# Fitting a nanobody to a bacterial DUF4258 protein

A lysine stood out on this target, a long, charged side chain set between two leucines on a helix. It belonged to a bacterial DUF4258 domain-containing protein, and it makes a good landmark as we follow a nanobody through successive replacements. All the structures and effects here came from prediction rather than measurement, and real binding may differ.

The target: MAKKKEYFLTEHAKEEAIRRGIPLKLIDEVIQSPEQIVSTYSNRKIYQSRIEFDDKLYLVRIIVEETSPLTVITVYRTSNIKKYWSDEA

The starting nanobody: QVQLQESGGGLVQAGGSLRLSCAASGSSVSDLEIGWYRQAPGKQRELVAVIFSRITFYADSVKGRFTISRDNAKNTVYLQMDSLRPEDTAVYYCNAVDFLNKLREYWGQGTQVTVSS

Computed backbone of the complex, before any changes:
Amino acid sequence: MAKKKEYFLTEHAKEEAIRRGIPLKLIDEVIQSPEQIVSTYSNRKIYQSRIEFDDKLYLVRIIVEETSPLTVITVYRTSNIKKYWSDEA
Amino acid sequence: QVQLQESGGGLVQAGGSLRLSCAASGSSVSDLEIGWYRQAPGKQRELVAVIFSRITFYADSVKGRFTISRDNAKNTVYLQMDSLRPEDTAVYYCNAVDFLNKLREYWGQGTQVTVSS
Repeated sequence: MAKKKEYFLTEHAKEEAIRRGIPLKLIDEVIQSPEQIVSTYSNRKIYQSRIEFDDKLYLVRIIVEETSPLTVITVYRTSNIKKYWSDEA
Repeated sequence: QVQLQESGGGLVQAGGSLRLSCAASGSSVSDLEIGWYRQAPGKQRELVAVIFSRITFYADSVKGRFTISRDNAKNTVYLQMDSLRPEDTAVYYCNAVDFLNKLREYWGQGTQVTVSS
């Protein structure tokens, strides 16, 4: 088993998780075992996975700064999976 | 200050059913994100199901067989486990995250589920 990634959530990320109804247990699952990690313009990366909530499939996207430990900047979910899904997946 | 007590485990034949209970005290289950994890001998603990607000989640290995639910009057979360298989054998743990108390995490002591073939 690969080493467990260490991370923390900013206060903003915690507030967004609550507001958007994204369980913290699922955020942890995505950080530890993302289906995709998408690079961005800066030090930020997007860890993302397709997860079924309440009989509907969503893409859970977690914006992360690659600090040590990792910093979770914000989170959200979208049903518009095709818009954000990487072609190589 | 949240305390969790699991119950309902036991020995059951494959194809059978069990209902696990996670009784909470110290906070309302409506304010908690509650999930079930399980751990088989020699394996890592894995997430089975989550309930928070109107949101539920199930691991792929249990979808369609397990149902998580909440009874606010009894301050208890249930895991209904149907069509049990030998590979469901594990210690099942209840875990709560308290959104009103800085996301503090609480674990129960676990309840053994054994499914015989």

Residues are numbered sequentially along each chain, not by an antibody scheme. Our lysine was target K25. At the start, binder E33 in CDR1 formed a salt bridge with it and hydrogen-bonded to the target backbone at L24 and K25. In CDR2, I55 rested on target F53, and F57 on target L26 and I51. In CDR3, F99 and L103 together covered target K14, I18 and L24.

Each round modified the best nanobody so far, which I'll call the reference, and was judged against it.

## Around the target's K25 and P23

Round 1 introduced E33K/V97Q, and predicted binding was much weaker. The model could not place this variant with confidence. Binder V97, in CDR3, had only grazed target L24 and K25, whereas E33 had bonded to both. A lysine there would lose those bonds and face a like charge, a plausible explanation, though the two replacements were not separated.

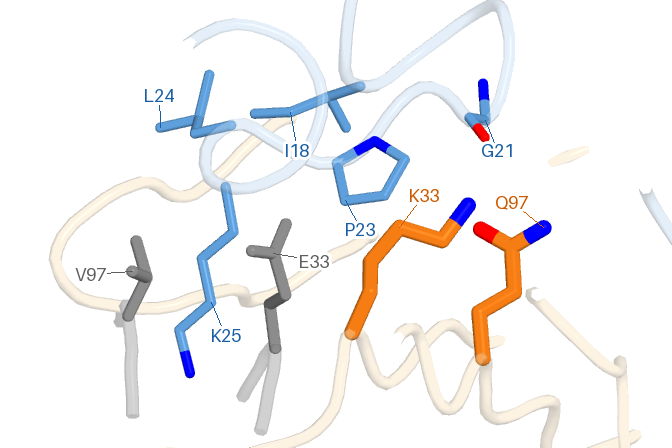
E33K/V97Q near target P23, L24 and K25, with old side chains in gray, new ones in orange and target residues in blue. Here and below, any dashes link polar atoms that lie close in one sampled model; a bond that most other predictions lack is treated as absent in the text.

With I55T/A96L, in round 2, predicted affinity was lower. Binder I55 had leaned on target F53, while A96 in CDR3 had hardly reached target K25. No reliable complex emerged, so we cannot tell whether the lost hydrophobic surface or the added bulk mattered. The starting design remained the reference.

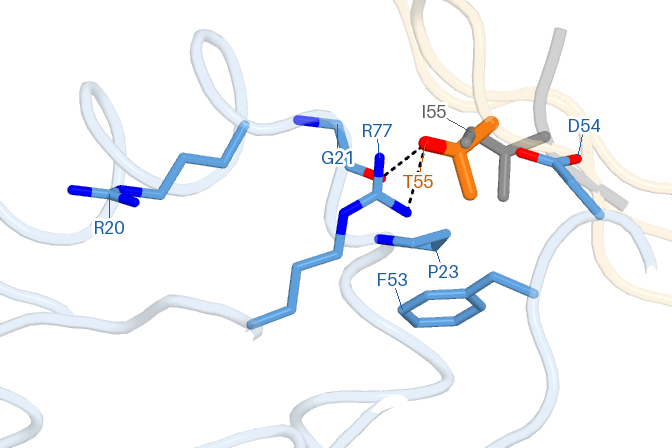
I55T beside target G21, F53, D54 and R77.

Round 3 brought F52L/L100N, which was predicted to strengthen binding. In CDR2, F52 had made no lasting contact, but leucine settled against target G21 and P23. Glycine has no side chain, and perhaps the smaller leucine fitted that exposed stretch of loop better than a rigid ring. CDR3 position 100 had no consistent contact before or after, though it may have contributed. Elsewhere, binder L103 reached target I18, and the backbone of E33 lost its hydrogen bond to target K25. Both replacements were carried forward.

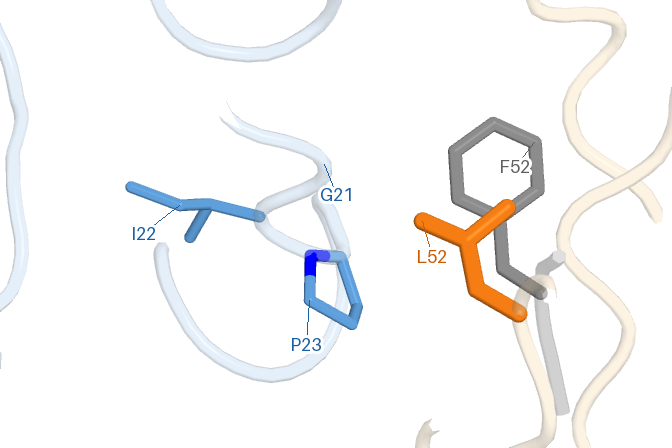
F52L with target G21, I22 and P23.

Predicted affinity was far lower for E33F/L52S in round 4, and no dependable pose was found. Phenylalanine could not reproduce the glutamate's bonds to target L24 and K25, and serine offered little surface to lay against target G21 and P23. Either loss could have been responsible.

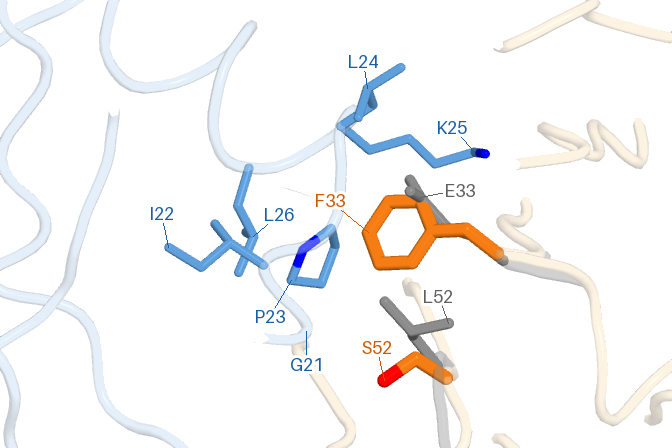
E33F/L52S laid onto the earlier design's pose, along target G21 through L26.

In round 5, L52M/R54S left predicted binding about the same. Methionine, another flexible hydrophobic residue, covered target G21 and P23 and extended to I22. CDR2 position 54 merely brushed target D54, whether as arginine or serine. Contacts shifted around binder E33 and I55 with no net benefit, and the reference stayed.

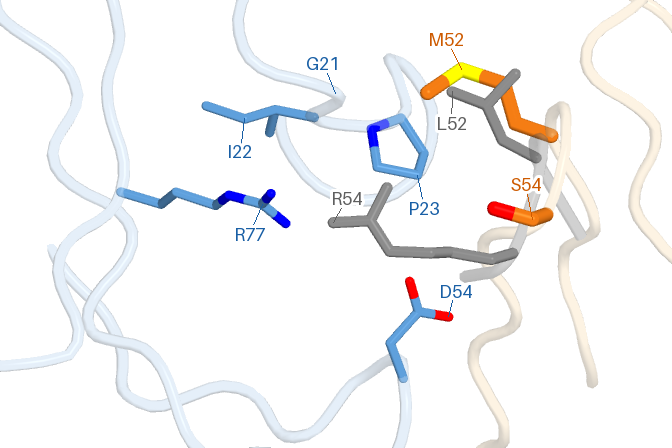
L52M/R54S near target G21, I22, P23 and D54.

Round 6, I34Q/R54P, was predicted to weaken binding greatly. Binder I34 in CDR1 had scarcely met target K25, and R54 had scarcely met target D54, so direct contacts did not explain why the pose became uncertain. A polar residue at a usually inward-facing position, or a proline constraining CDR2, may have disturbed the nanobody's own shape.

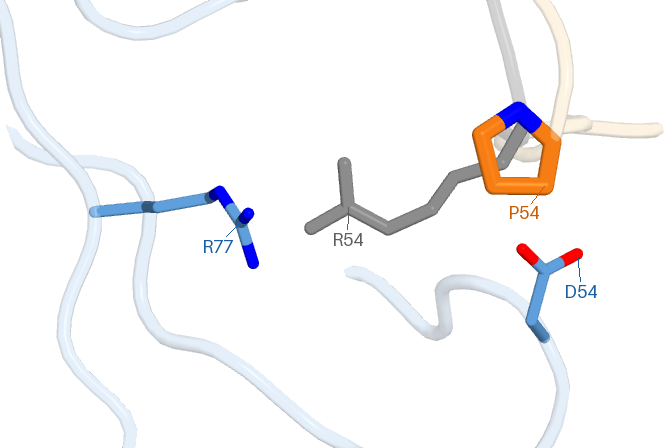
R54P superimposed on the earlier design's pose, near target D54 and R77.

Next came L52I/I55V, in round 7, with much lower predicted affinity. The model no longer settled on how the proteins met. The old side chains had lain against target G21 and P23, and against target F53, respectively. Moving one branch point and trimming one carbon look like mild changes, so the result suggested that shape mattered here as well as hydrophobicity.

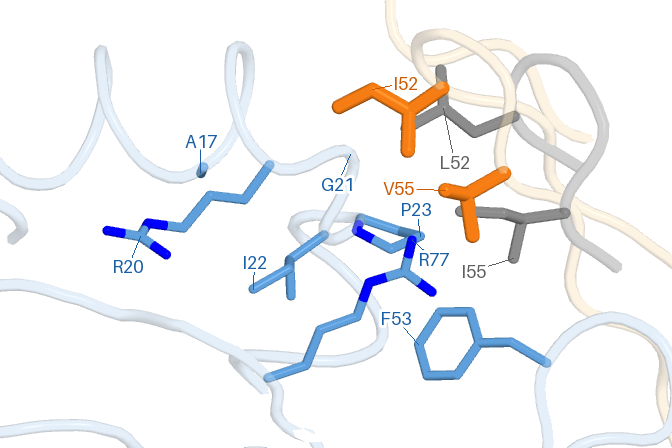
L52I/I55V beside target G21, P23 and F53.

## CDR3 and the helix carrying the target's I18

For R54G/F99G, round 8, predicted binding was far weaker. Binder F99 had lain against target I18, and glycine removed that side chain altogether, while R54 had been peripheral. With no trustworthy structure to inspect, I can only suggest the missing ring, or extra flexibility in both loops.

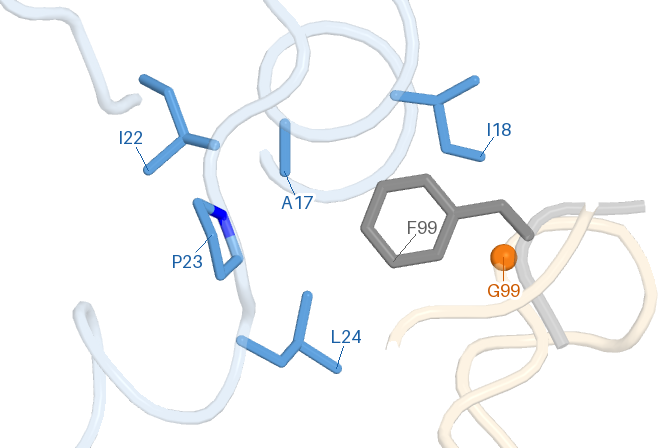
F99G placed on the earlier design's pose, facing target A17, I18 and L24.

Round 9 tested E33Y/L103Y, and predicted affinity was much lower. Binder L103 had nestled among target K14, I18 and L24, where tyrosine may have been too large. But the variant, which had no reliable pose, also gave up the glutamate's bonds to target L24 and K25, so we cannot single out position 103.

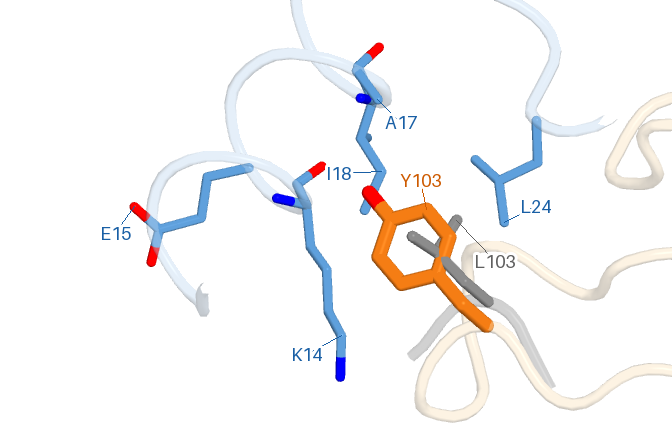
L103Y overlaid on the earlier design's pose, with target K14, I18 and L24.

The pair in round 10, F57K/F99W, was predicted to weaken binding sharply. Lysine put a charge where binder F57 had met the hydrophobic target residues L26 and I51, and tryptophan enlarged the ring facing target I18. Both were plausible mismatches, but the complex was too uncertain to show either.

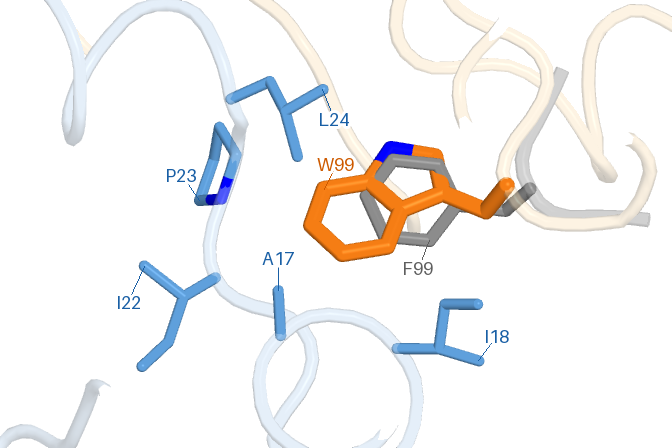
F99W on the earlier design's pose, near target A17, I18 and L24.

Predicted affinity was essentially unchanged by F57Y/L103M in round 11. Tyrosine kept the ring against target L26 and I51, and methionine kept the leucine's partners, target K14, I18 and L24. Among other shifts, binder T56 gained a backbone-to-backbone hydrogen bond with target D54, while L52 slipped off target G21. Similar chemistry seemed to be tolerated, and the round 3 design remained the reference.

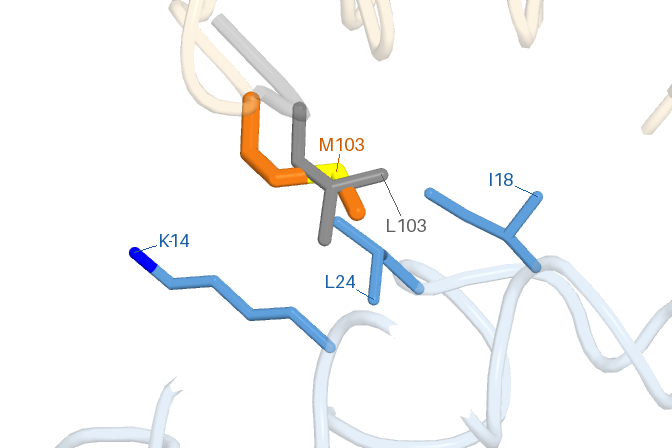
L103M among target K14, I18 and L24.

## CDR2, its neighboring loops and the target's strands

Round 12 combined I55S/F57H, and predicted binding was much stronger. Serine gave up the isoleucine's contact with target F53, sat against target G21 and hydrogen-bonded to target R77. Histidine kept a ring on target L26, left I51 and hydrogen-bonded to the backbone of target E52. Polar groups apparently found partners that the hydrophobic side chains could not use, although neither replacement was tested alone.

Their neighbors adjusted too. Binder L52 reached target I22, binder S53 bonded to the backbone of target I18, and binder T56 paired backbones with target D54. Binder L47 left target E29, and, notably, E33 lost its salt bridge and packing with our landmark K25 while keeping its bonds to the target backbone. This design became the reference.

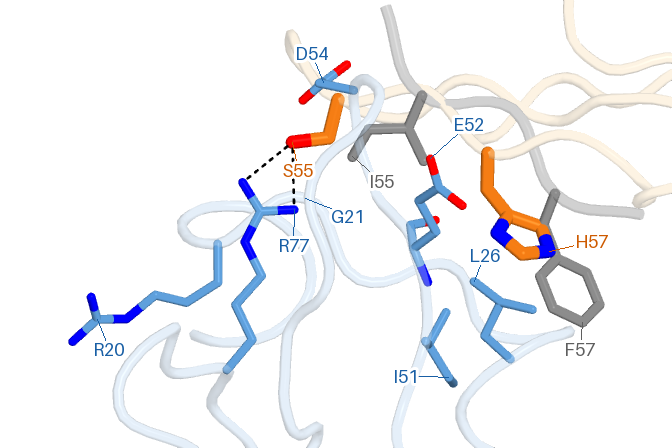
I55S/F57H with target G21, L26, E52 and R77.

With S55V/F99Y in round 13, predicted affinity was far lower. Valine touched target G21, F53 and R77 but had no hydroxyl to bond with the arginine. Binder F99 had by now spread across target K14, A17, I18 and L24; tyrosine kept only the packing against I18 and bonded to the L24 backbone. Binder V97 also lost target L24. The new hydrogen bond seemingly did not repay those losses.

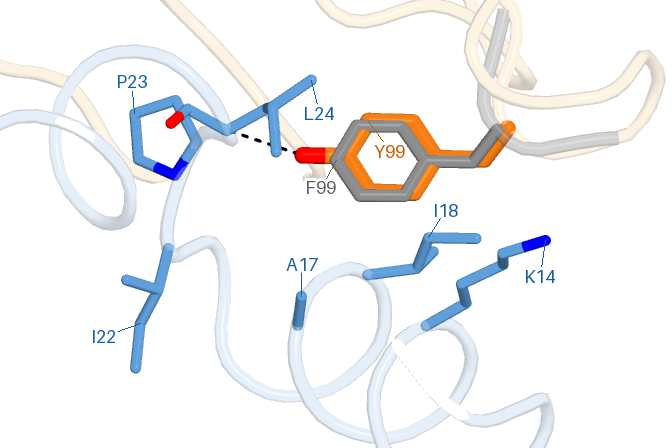
F99Y beside target K14, A17, I18 and L24.

Round 14, E33Q/S55I, was predicted to weaken binding severely, and yielded no convincing pose. Isoleucine could not keep the serine's bond to target R77. Glutamine preserved the glutamate's size but not its charge, and may have been a poorer partner for the backbone of target L24 and K25.

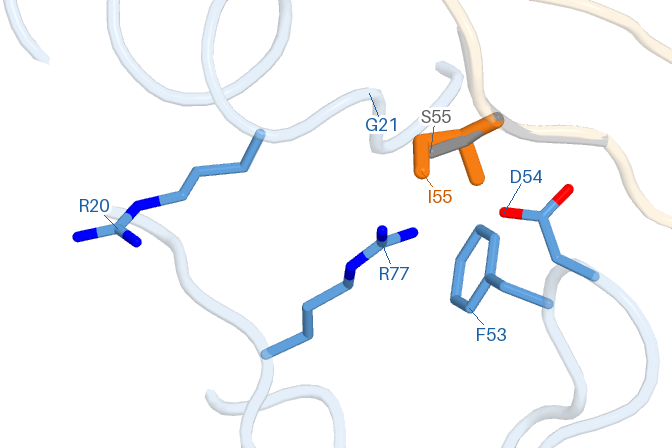
S55I laid onto the earlier design's pose, near target G21, F53 and R77.

In round 15 the replacements were D31I/I34V, and predicted affinity was higher. Neither CDR1 position held a persistent contact with the target before or after, so the interface did not explain the gain. An indirect effect on the loop carrying binder E33 was possible. Both replacements entered the reference.

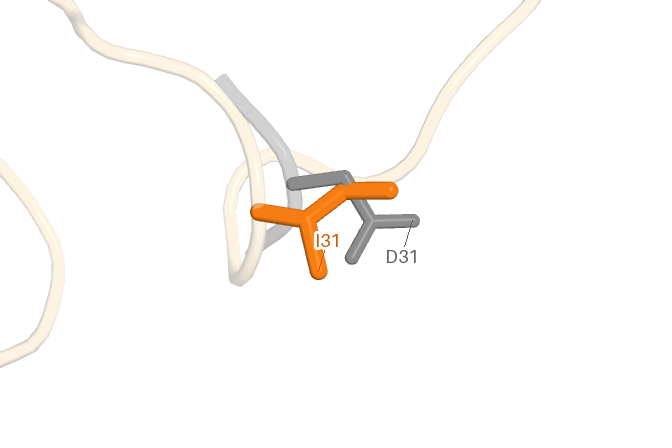
D31I, with no target residue close enough to be drawn.

Predicted binding was much weaker after H57N/F99S, in round 16. Both positions lost a ring: one had met target L26 and bonded to the E52 backbone, and the other had spanned target K14, A17, I18 and L24. Small polar side chains probably could not cover those surfaces, though the variant's placement was unresolved.

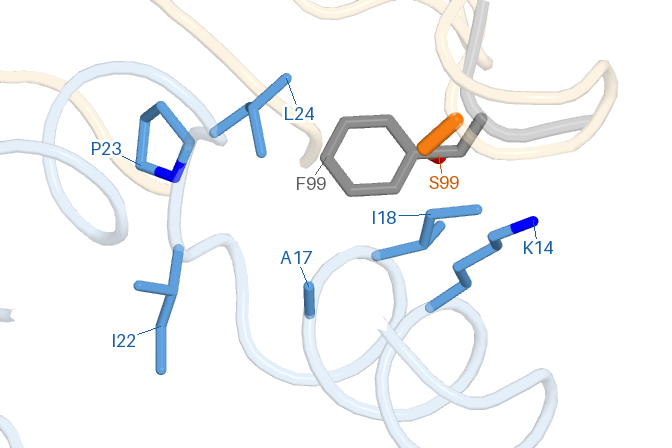
F99S superimposed on the earlier design's pose, with target K14, A17, I18 and L24.

Round 17 restored two starting residues through I31D/L52F, and predicted affinity was much lower. Position 31 still made no regular contact. Phenylalanine retained target G21, I22 and P23 and even added I18, but neighboring binder S53 lost its hydrogen bond to the I18 backbone. The ring may have crowded that bond out, though the aspartate could share the blame. Touching more of the target was not enough.

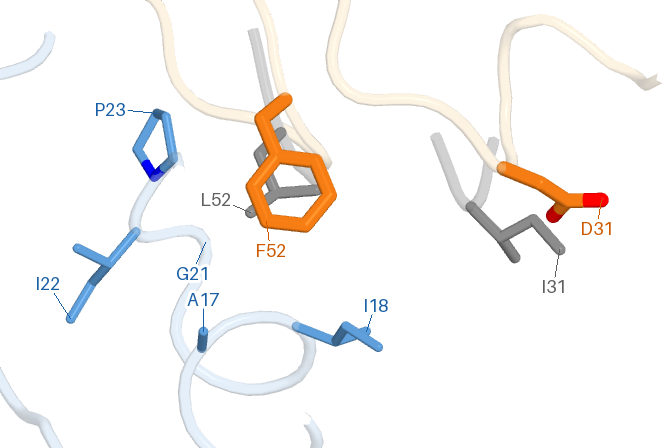
L52F/I31D with target I18, G21, I22 and P23.

S55Y/H57M, in round 18, was predicted to weaken binding greatly. Tyrosine lay against target R20, G21 and R77, and methionine against target P23, L26 and F53, but the hydrogen bonds to target R77 and E52 were gone. Binder T56 lost its backbone bonds to target D54, L52 left target P23, and binder D60 came near the like charge of target E52. The new side chains may have pushed CDR2 out of register.

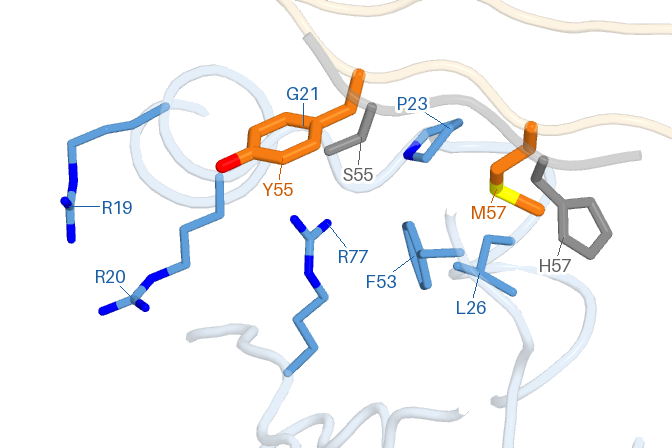
S55Y/H57M among target R20, G21, L26, F53 and R77.

Round 19 tried E33M/T56L, for which predicted binding was far weaker. Methionine could not replace the glutamate's bonds to the backbone of target L24 and K25. In CDR2, T56 had held target D54 through both backbone and hydroxyl, and leucine lacked that hydroxyl. Lost polar contacts were a likely cause, but there was no reliable pose to confirm it.

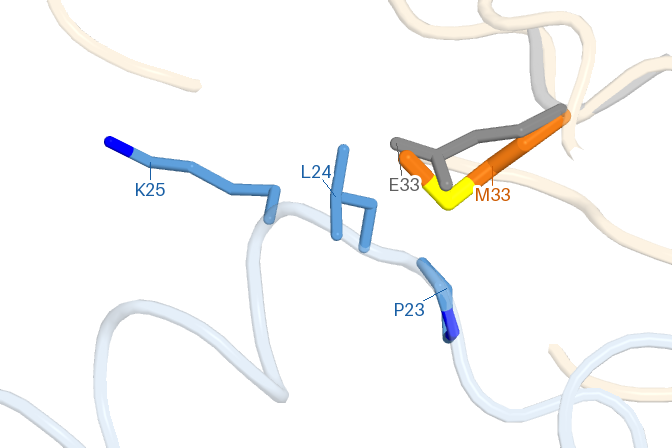
E33M overlaid on the earlier design's pose, beside target P23, L24 and K25.

## The whole interface

The best design was the one from round 15. It carried D31I/I34V/F52L/I55S/F57H/L100N, had a confidently modelled interface, and was predicted to bind much more strongly than the start.

Its sequence: QVQLQESGGGLVQAGGSLRLSCAASGSSVSILEVGWYRQAPGKQRELVAVILSRSTHYADSVKGRFTISRDNAKNTVYLQMDSLRPEDTAVYYCNAVDFNNKLREYWGQGTQVTVSS

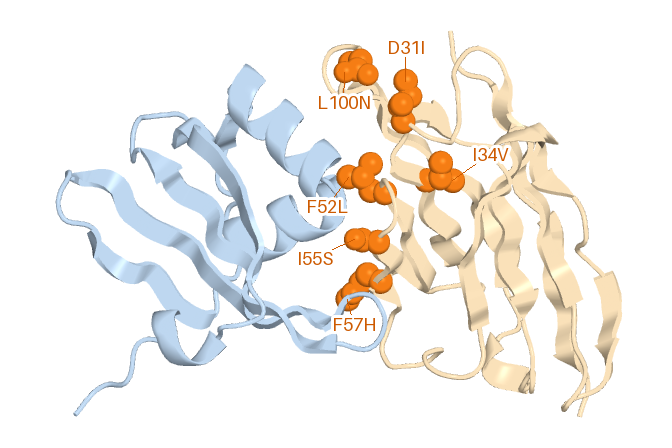
The whole final complex, with the target in pale blue, the binder in pale orange and side chains that differ from the start as orange spheres.

So what did this target want? The predictions favored glutamate at binder position 33, bonded to the backbone of target L24 and K25. The salt bridge to our landmark proved dispensable, yet every variant without that glutamate fared far worse, always with a second replacement alongside.

In CDR2, they favored a flexible aliphatic residue at 52, leucine or perhaps methionine, over target G21 to P23. Around it they favored polar side chains: S53 toward the target I18 backbone, S55 toward target R77, T56 alongside target D54, and H57 covering target L26 while bonding to the E52 backbone. Framework K63 added a salt bridge to target E52.

In CDR3, they favored hydrophobic cover for the target's helices, with phenylalanine at 99 and leucine or methionine at 103. The CDR1 pair I31 and V34 helped without steady contact.

Because replacements came in pairs, the warnings are tentative. The predictions disfavored removing the carboxylate at 33, resizing or adding polarity to F99, putting a ring or a beta-branched residue at 52, and trading the hydrogen bonds of CDR2 for hydrophobic bulk.